# Side-chain substitutions in a nanobody against a Tatumella phage protein

The target is a phage protein from Tatumella.

Target sequence: MRRNKQEKLTESVLGEAVISLLEVNAPLNGSTLANCIKHMITVEVNPERSHALCCALAEVKASLSSAREADSVKTSAIPAFKDIKKH

Starting nanobody, numbered sequentially: QVQLVQSGGGLVQAGGSLRLSCAASVRSSSIIDIGWYRQAPGKQRELVADIDSDGSTNYADSGKGRFTISRDNAKNTVYLQMNRLKPEDTAVYYCHAITYLGGFSDAWGQGTQVTVSS

Co-folded model of the target and the binder:
């Protein structure tokens, strides 16, 4: 139960990072997403959001480390944002 | 709480070199990402370089070809070697780490002034 709340916040801040990249027409890949999340961590003042951002970064980096396949985030355009995990 | 203790920095002539150090109070295996940011007066803090647990490095364009980040896991320390320094590199440099130790957190070093005179 409690992990579900933390997982939702992690997914939300991850979505914020994706939207930020799309809004400036930046490339969307694991590396750019990681860099965006790192920037968000440096300016975040809310402890719960900061923790969620760190969790999101760790997930992105873990996928980059193990990835021999395509991008670790399966999001593409804005319409796909809400289906980042697709369950 | 993770402590990051910075050393190095100071005044240097343009064209000179400095090496910044950042020692972490936790083992390198707990450090997911660690790197350097800088902030000049009146400007926003910006990334300089970072290195992750796999050794992958990332550099901002401002230090392209002049700055090198490295990590000594035995000493839990990260270094920023800055060569061919320019007056534009004058700033307070901050070490920043993202760690996992019973939970995720991040921490900043105390900051060190780097001043490059022409």
């Amino acid at each position: 139960m409690r992990r579900n709340k933390q997982e939702k916040l992690t997914e939300s801040v991850l979505g914020e990072a994706v939207i930020s990249l799309l809004e400036v027409n930046a490339p969307l890949n694991g590396s750019t997403l990681a860099n965006c999340i790192k920037h968000m961590i440096t300016v975040e003042v809310n402890p719960e959001r900061s923790h969620a951002l760190c969790c999101a970064l760790a997930e992105v980096k873990a996928s980059l480390s193990s990835a021999r396949e395509a991008d670790s985030v399966k999001t593409s355009a804005i319409p796909a944002f809400k289906d980042i995990k697709k369950h | 709480q993770v402590q990051l203790v910075q050393s190095g920095g100071g005044l240097v002539q343009a064209g000179g070199s400095l090496r910044l150090s950042c020692a972490a109070s936790v083992r390198s295996s707990s450090i997911i990402d660690i790197g350097w940011y800088r902030q000049a007066p009146g400007k926003q803090r910006e990334l300089v370089a970072d290195i992750d647990s796999d050794g992958s490095t990332n550099y901002a364009d401002s230090g392209k070809g002049r700055f090198t980040i490295s990590r000594d896991n035995a000493k839990n320390t990260v270094y920023l070697q800055m060569n061919r320094l320019k007056p534009e590199d004058t700033a307070v440099y901050y070490c920043h780490a993202i760690t996992y130790l019973g939970g995720f957190s991040d921490a900043w070093g105390q900051g060190t002034q780097v001043t490059v005179s022409s």

All structures and binding outcomes here are computed predictions, and none comes from an experiment.

## The three CDR loops

Step 1 is Asp33→Glu/Asp50→Tyr, and its predicted consequence is weakened binding. These substitutions lengthen an acid in CDR1 and replace one in CDR2 with an aromatic ring. Neither this variant nor the start settles into a reliable pose, so contacts cannot explain the difference. The start remains the incumbent, the best design so far.

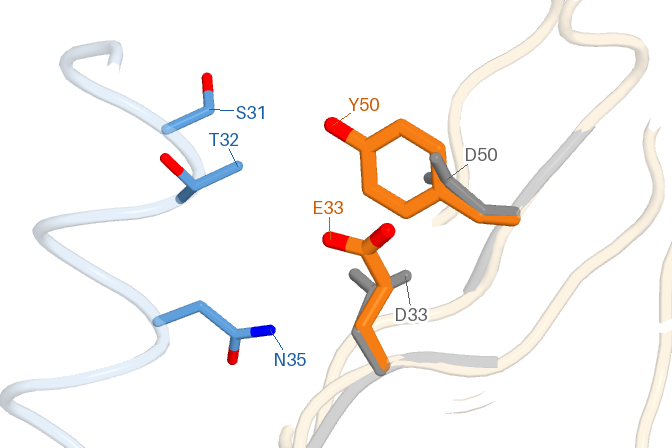
Asp33→Glu/Asp50→Tyr near target Ser31, Thr32 and Asn35, with the old binder laid onto the new pose, old side chains gray, new ones orange and target residues blue. In every panel, a dashed line is a polar contact in that particular model; the text follows the consensus of the predictions, so the two can differ.

In step 2, Asp54→Glu/Asp106→Val greatly boosts predicted affinity, and a defined pose emerges. Glu54 in CDR2 forms a hydrogen bond with target Ser65 and a salt bridge with target Arg68. Val106 in CDR3 rests against target Ile41, a greasy neighbor that plausibly suits valine better than a charged aspartate. Either substitution could drive the gain, and both enter the incumbent.

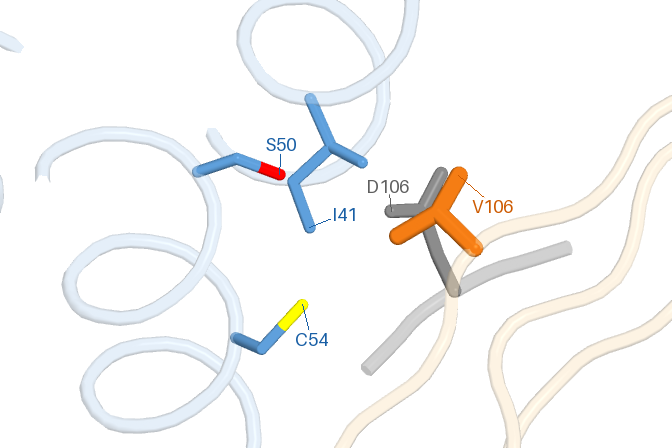
Asp106→Val with target Ile41, Ser50 and Cys54.

Step 3, Ile32→Met/Ser56→Ile, gives a stronger predicted binder than the incumbent. In CDR1, Ile32 lay against target Lys61, whereas flexible, unbranched Met32 reaches the nonpolar target residues Leu57 and Ala58. In CDR2, Ile56 leans on target Arg68, where serine had no lasting contact. The added nonpolar contact may outweigh the packing that binder Asp33 loses against target Lys38. Both substitutions carry forward.

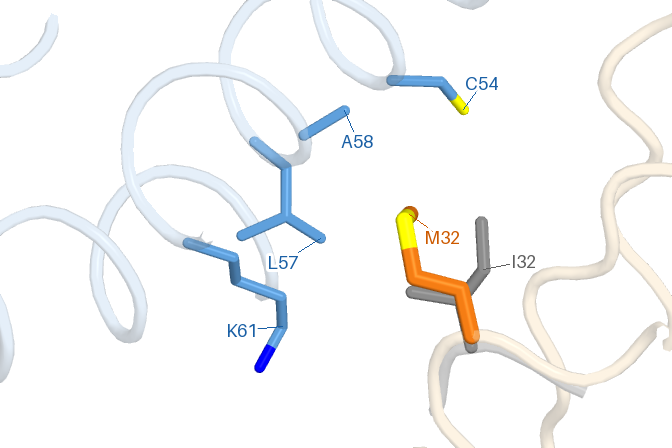
Ile32→Met with target Cys54, Leu57, Ala58 and Lys61.

## Around target Ile41 and Leu57

Swapped into the incumbent at step 4, Met32→Trp/Ile98→Leu severely impairs predicted binding. Met32 sat against target Leu57 and Ala58, and Ile98 in CDR3 against target Ile41, but the variant has no dependable pose. Both replacements are hydrophobic, so the trouble may be shape: tryptophan is bulky and rigid, and leucine branches differently from isoleucine.

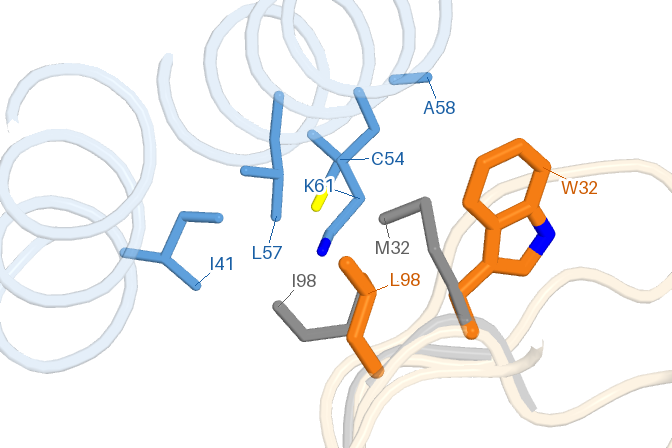
Met32→Trp/Ile98→Leu laid onto the earlier pose, with target Ile41, Cys54, Leu57, Ala58 and Lys61.

If Glu54→Tyr/His96→Thr is made, as in step 5, the nanobody is expected to bind far worse. Tyrosine cannot reproduce Glu54's salt bridge to target Arg68, while His96 in CDR3 only grazed target Ile41 and Thr42. The model no longer places the binder with confidence, leaving the cause open.

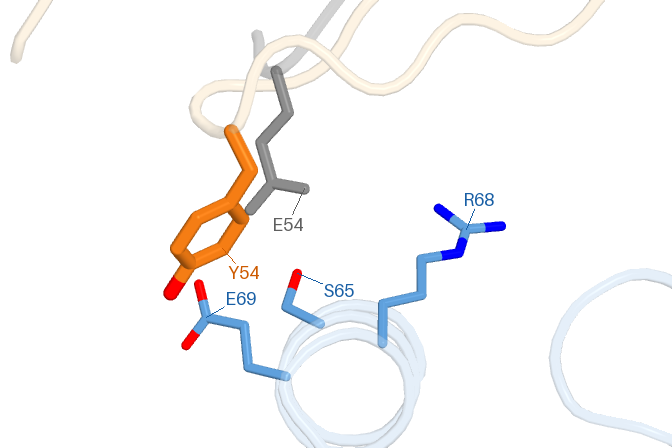
Glu54→Tyr with target Ser65, Arg68 and Glu69.

Step 6, Asp33→Trp/Val106→Asn, probably leaves the nanobody binding less tightly. Trp33 lies against target Lys38, Leu57 and Lys61, but gives up the salt bridges that Asp33 made to both lysines. Asn106 still touches target Ile41 and adds a hydrogen bond to target Ser50, while binder Phe104 gains contact with target Ala58. These additions apparently do not repay the lost charge pairing or the loss of nonpolar valine.

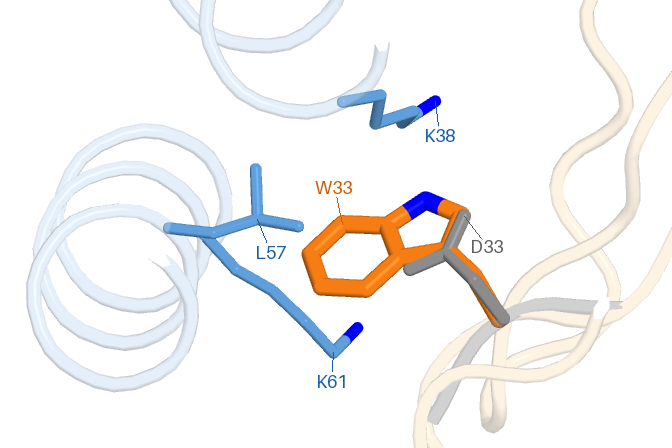
Asp33→Trp with target Lys38, Leu57 and Lys61.

The predicted consequence of step 7, Ile98→Tyr/Phe104→Asn, is greatly weakened binding. In the incumbent's CDR3, Ile98 meets target Ile41, and Phe104 covers target His51, Cys54 and Cys55. The variant has no reliable pose. Enlarging one side chain while making the other small and polar could disrupt this largely nonpolar fit.

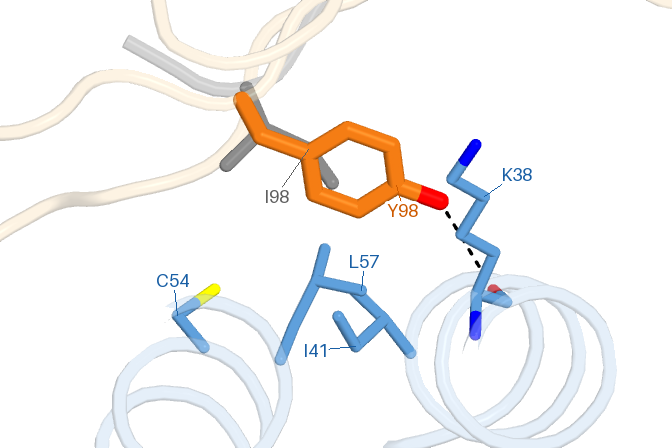
Ile98→Tyr with target Lys38, Ile41, Cys54 and Leu57.

## Around target Lys38 and Lys61

In step 8, Asp33→Glu/Phe104→Glu badly compromises predicted affinity. Glu33 keeps the salt bridges to target Lys38 and Lys61 and packs against both. Glu104, however, holds none of the ring's contacts with target His51, Cys54 and Cys55, making it the likelier culprit. New packing of binder Asp52 on target Lys61 and binder Ile98 on target Cys54 does not compensate.

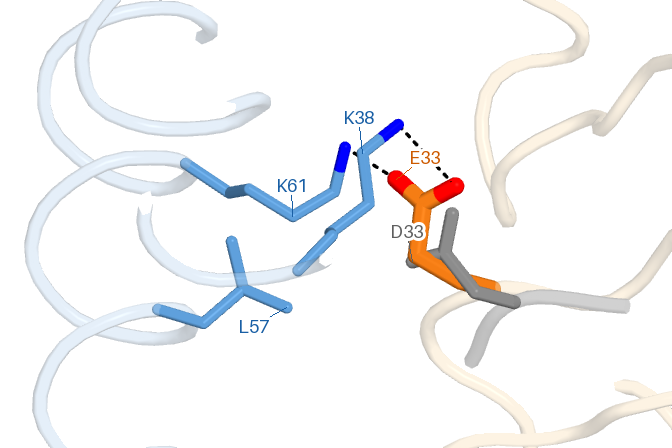
Asp33→Glu with target Lys38, Leu57 and Lys61.

Step 9, Asp50→Glu/Asn58→Lys, gives a much weaker predicted binder. Glu50 retains the salt bridge to target Lys38 and adds packing there, but Lys58 in CDR2 merely rests on target Asn35, where asparagine made a hydrogen bond. Elsewhere, binder Phe104 gains contact with target Ala58, and binder Glu54 loses its bridge to target Arg68. The longer side chains may shift CDR2, and the new positive charge may be unwelcome near a basic surface.

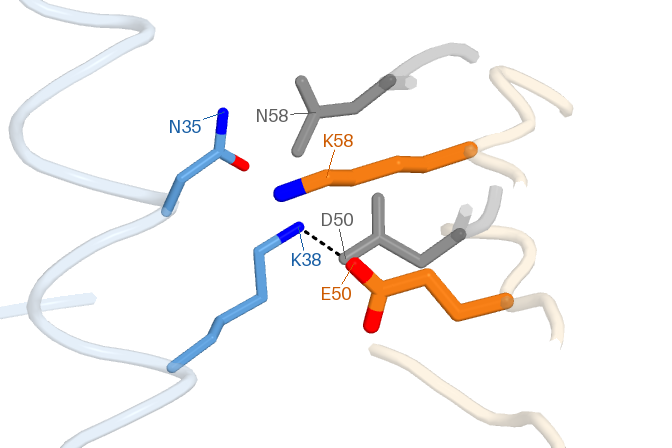
Asp50→Glu/Asn58→Lys with target Asn35 and Lys38.

Introduced at step 10, Asp50→Asn/Glu54→Tyr sharply impairs computed binding. It removes the acids that paired with target Lys38 and Arg68, and no trustworthy pose remains. Asparagine nearly matches aspartate in shape, which hints that charge matters at 50. However, Tyr54 also accompanied the large drop in step 5 and could be responsible alone.

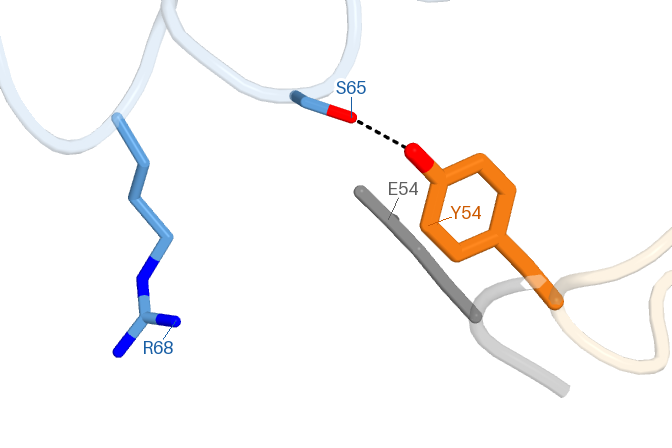
Glu54→Tyr with target Ser65 and Arg68.

With Met32→Gly/Thr99→Val in step 11, the nanobody is expected to bind far worse. Glycine has no side chain to fill Met32's place against target Leu57 and Ala58, and it may loosen the loop. Position 99 in CDR3 makes no consistent contact as either residue. Binder Glu54 also loses its hydrogen bond to target Ser65, and binder Phe104 its packing on target His51, suggesting a wider disturbance.

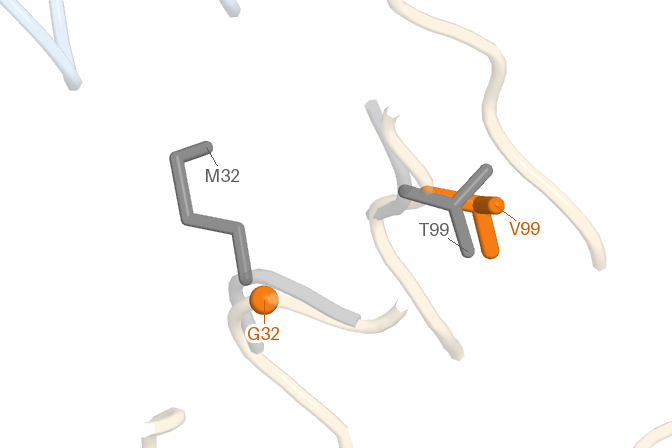
Met32→Gly/Thr99→Val with the old binder laid onto the new pose and no target residue near enough to draw.

## CDR3 and target His51

Step 12, Thr99→Val/Gly103→Arg, probably leaves the nanobody binding more tightly. Arg103 packs against target His51, where glycine made no steady contact, and binder Ile98 gains contact with target Cys54. Val99 still stays clear of the target, though it could influence the loop's shape. Its presence here suggests that Gly32 was the main liability in step 11. Val99 and Arg103 both join the incumbent.

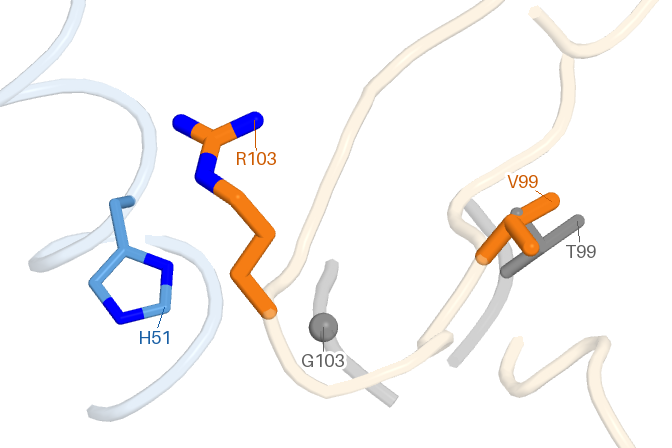
Thr99→Val/Gly103→Arg with target His51.

For step 13, His96→Phe/Phe104→Pro, the predicted consequence is greatly weakened binding. In the incumbent, Phe104 packs on target His51, Cys54, Cys55 and Ala58, and its backbone makes a hydrogen bond to that histidine. Proline removes the aromatic ring, restricts the backbone and lacks an amide hydrogen to donate. With no credible pose, any effect of enlarging the peripheral His96 cannot be separated out.

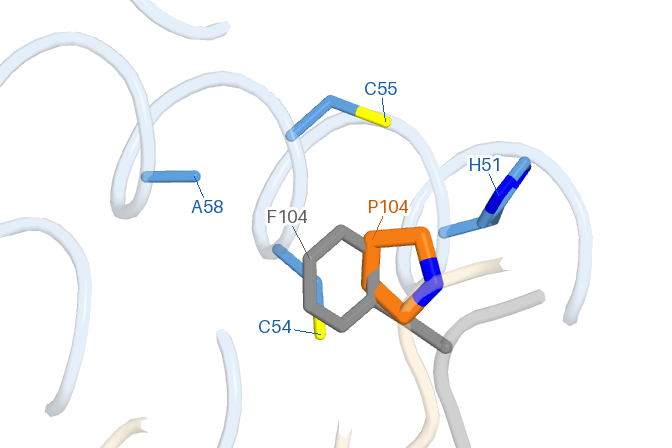
Phe104→Pro with target His51, Cys54, Cys55 and Ala58.

In step 14, Arg103→Lys/Phe104→Leu severely compromises predicted affinity, and the pose becomes uncertain. Both substitutions look conservative, since lysine keeps the charge and leucine stays hydrophobic. Yet both replace flat groups that lay against target His51, and leucine may be too small to span the rest of Phe104's patch.

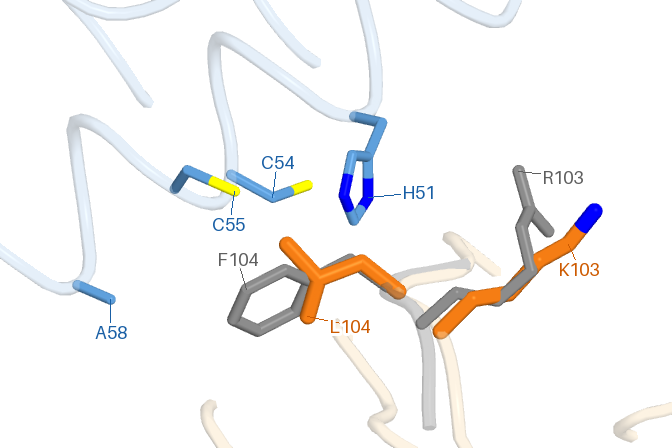
Arg103→Lys/Phe104→Leu laid onto the earlier pose, with target His51, Cys54, Cys55 and Ala58.

## The target helix from His51 to Arg68

Step 15, Met32→Leu/Glu54→Asp, gives a weaker predicted binder than the incumbent. Leu32 touches the same target residues that Met32 now does: Leu57, Ala58 and Lys61. The shorter Asp54 keeps the salt bridge to target Arg68 but misses the hydrogen bond to target Ser65. That is the visible loss, although a subtly poorer leucine fit could matter as much.

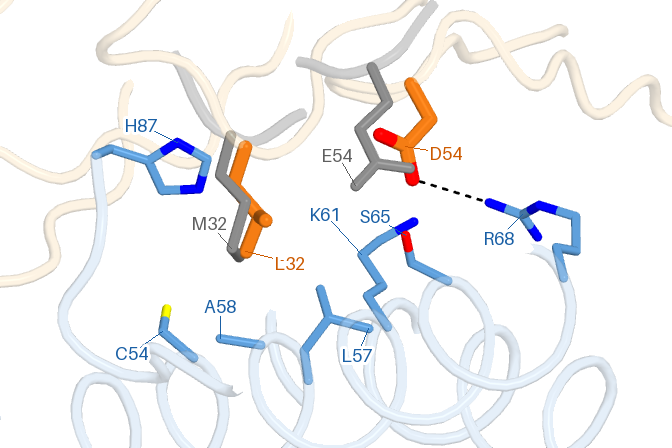
Met32→Leu/Glu54→Asp with target Leu57, Ala58, Lys61, Ser65 and Arg68.

Placed in the incumbent at step 16, Asn58→Gly/Phe104→Ile strongly impairs predicted binding, leaving no reliable pose. Glycine removes the side chain that made a hydrogen bond to target Asn35. Isoleucine, like leucine before it, offers a branched chain where a broad ring lay against the target helix. Either loss could contribute.

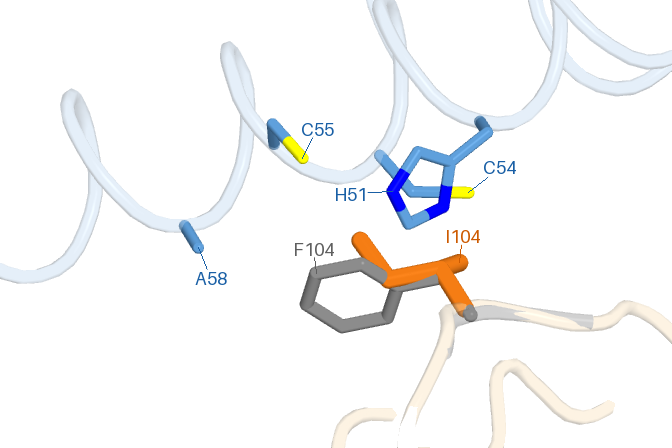
Phe104→Ile laid onto the earlier pose, with target His51, Cys54, Cys55 and Ala58.

If Glu54→Ile/Arg103→Lys is made, as in step 17, the nanobody is expected to bind about equally well, and the incumbent stays. Lys103 preserves the packing on target His51, which points toward Leu104 as the problem in step 14. Ile54 gives up both polar links to target Ser65 and Arg68. Unless lysine offsets their loss, these links are dispensable, so their absence alone is unlikely to explain the earlier results with Tyr54 and Asp54.

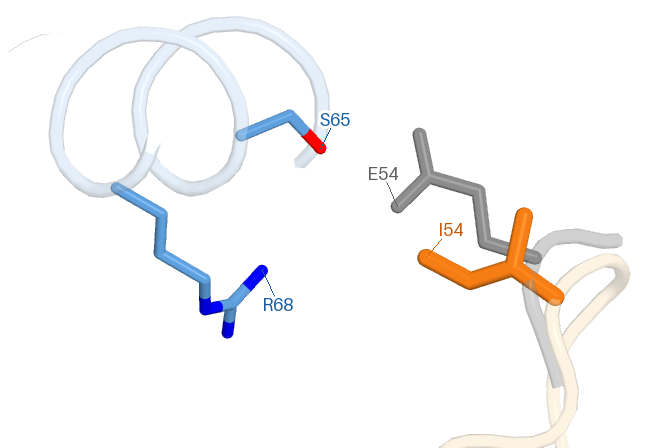
Glu54→Ile with target Ser65 and Arg68.

Step 18, Asp52→Tyr/Phe104→Trp, probably leaves the nanobody binding much less tightly. Trp104 keeps all of phenylalanine's contacts, including the backbone hydrogen bond. In CDR2, Tyr52 trades a salt bridge with target Lys61 for simple packing, and binder Glu54 loses its bridge to target Arg68. The contacts implicate position 52, though they do not clear tryptophan.

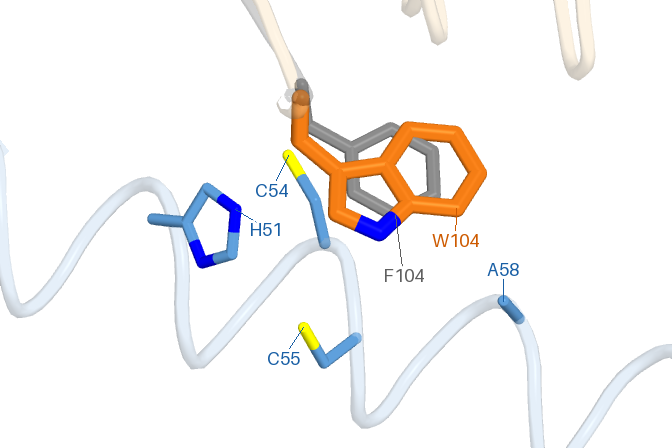
Phe104→Trp with target His51, Cys54, Cys55 and Ala58.

The predicted consequence of step 19, Asp52→Thr/Arg103→Tyr, is greatly weakened binding. Tyr103 still rests on target His51, but Thr52 only brushes target Lys61, and binder Glu54 loses its links to target Ser65 and Arg68. Both a large and a small neutral residue at 52 have now accompanied a steep drop, suggesting that Asp52's salt bridge helps hold CDR2 in place.

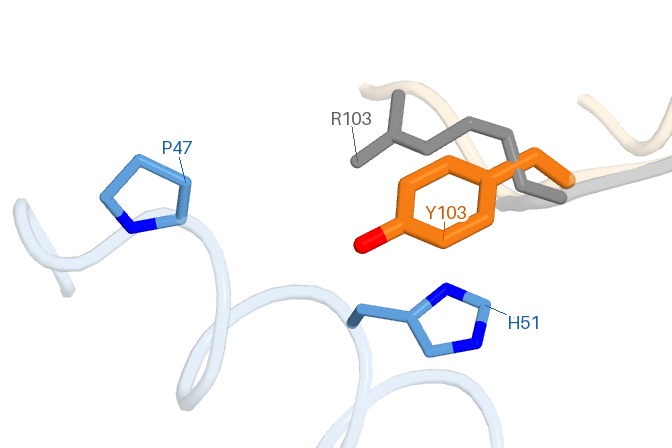
Arg103→Tyr with target Pro47 and His51.

## The whole interface

The best design is the incumbent from step 12, carrying Ile32→Met/Asp54→Glu/Ser56→Ile/Thr99→Val/Gly103→Arg/Asp106→Val. It has a confidently modelled interface and is predicted to bind far better than the start.

Final sequence: QVQLVQSGGGLVQAGGSLRLSCAASVRSSSIMDIGWYRQAPGKQRELVADIDSEGITNYADSGKGRFTISRDNAKNTVYLQMNRLKPEDTAVYYCHAIVYLGRFSVAWGQGTQVTVSS

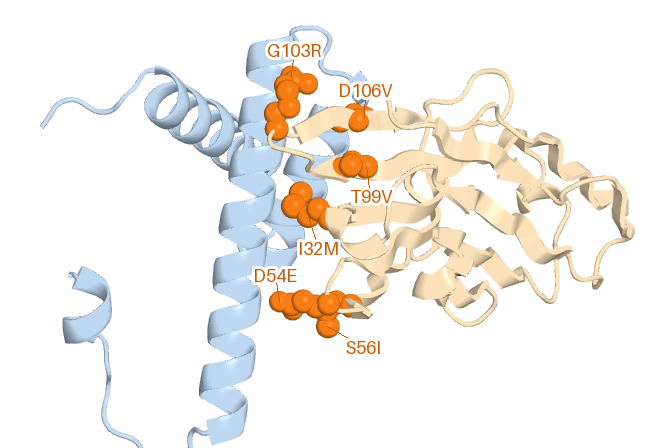
The final complex, with the target pale blue, the binder pale orange and side chains that differ from the start as orange spheres.

Because substitutions came in pairs, preferences at single positions are inferences. The predictions favor acids facing the target's lysines: binder Asp33 bridges Lys38 and Lys61, Asp50 pairs with Lys38, and Asp52 with Lys61. Beside them, binder Asn58 supplies a hydrogen bond to target Asn35. Binder Glu54 reaches target Ser65 and Arg68, but this position appears more forgiving, accepting isoleucine alongside Lys103.

On the target's nonpolar surface, the predictions favor well-fitted shapes. Binder Phe104 covers target His51, Cys54, Cys55 and Ala58, and every variant replacing it fares far worse. Binder Met32 fits against target Leu57, Ala58 and Lys61, Ile98 meets target Cys54, and a long side chain at 103, arginine or lysine, rests on target His51. Framework Tyr37 and Trp108 pack against target Thr42. Binder Ile56, Val99 and Val106 arrived with predicted gains but make no steady contact in the final model.

The predictions argue against neutralizing the three aspartates, removing the aromatic ring at 104 or replacing Asn58. They also disfavor glycine or tryptophan at 32, tyrosine at 54, and leucine or tyrosine at 98.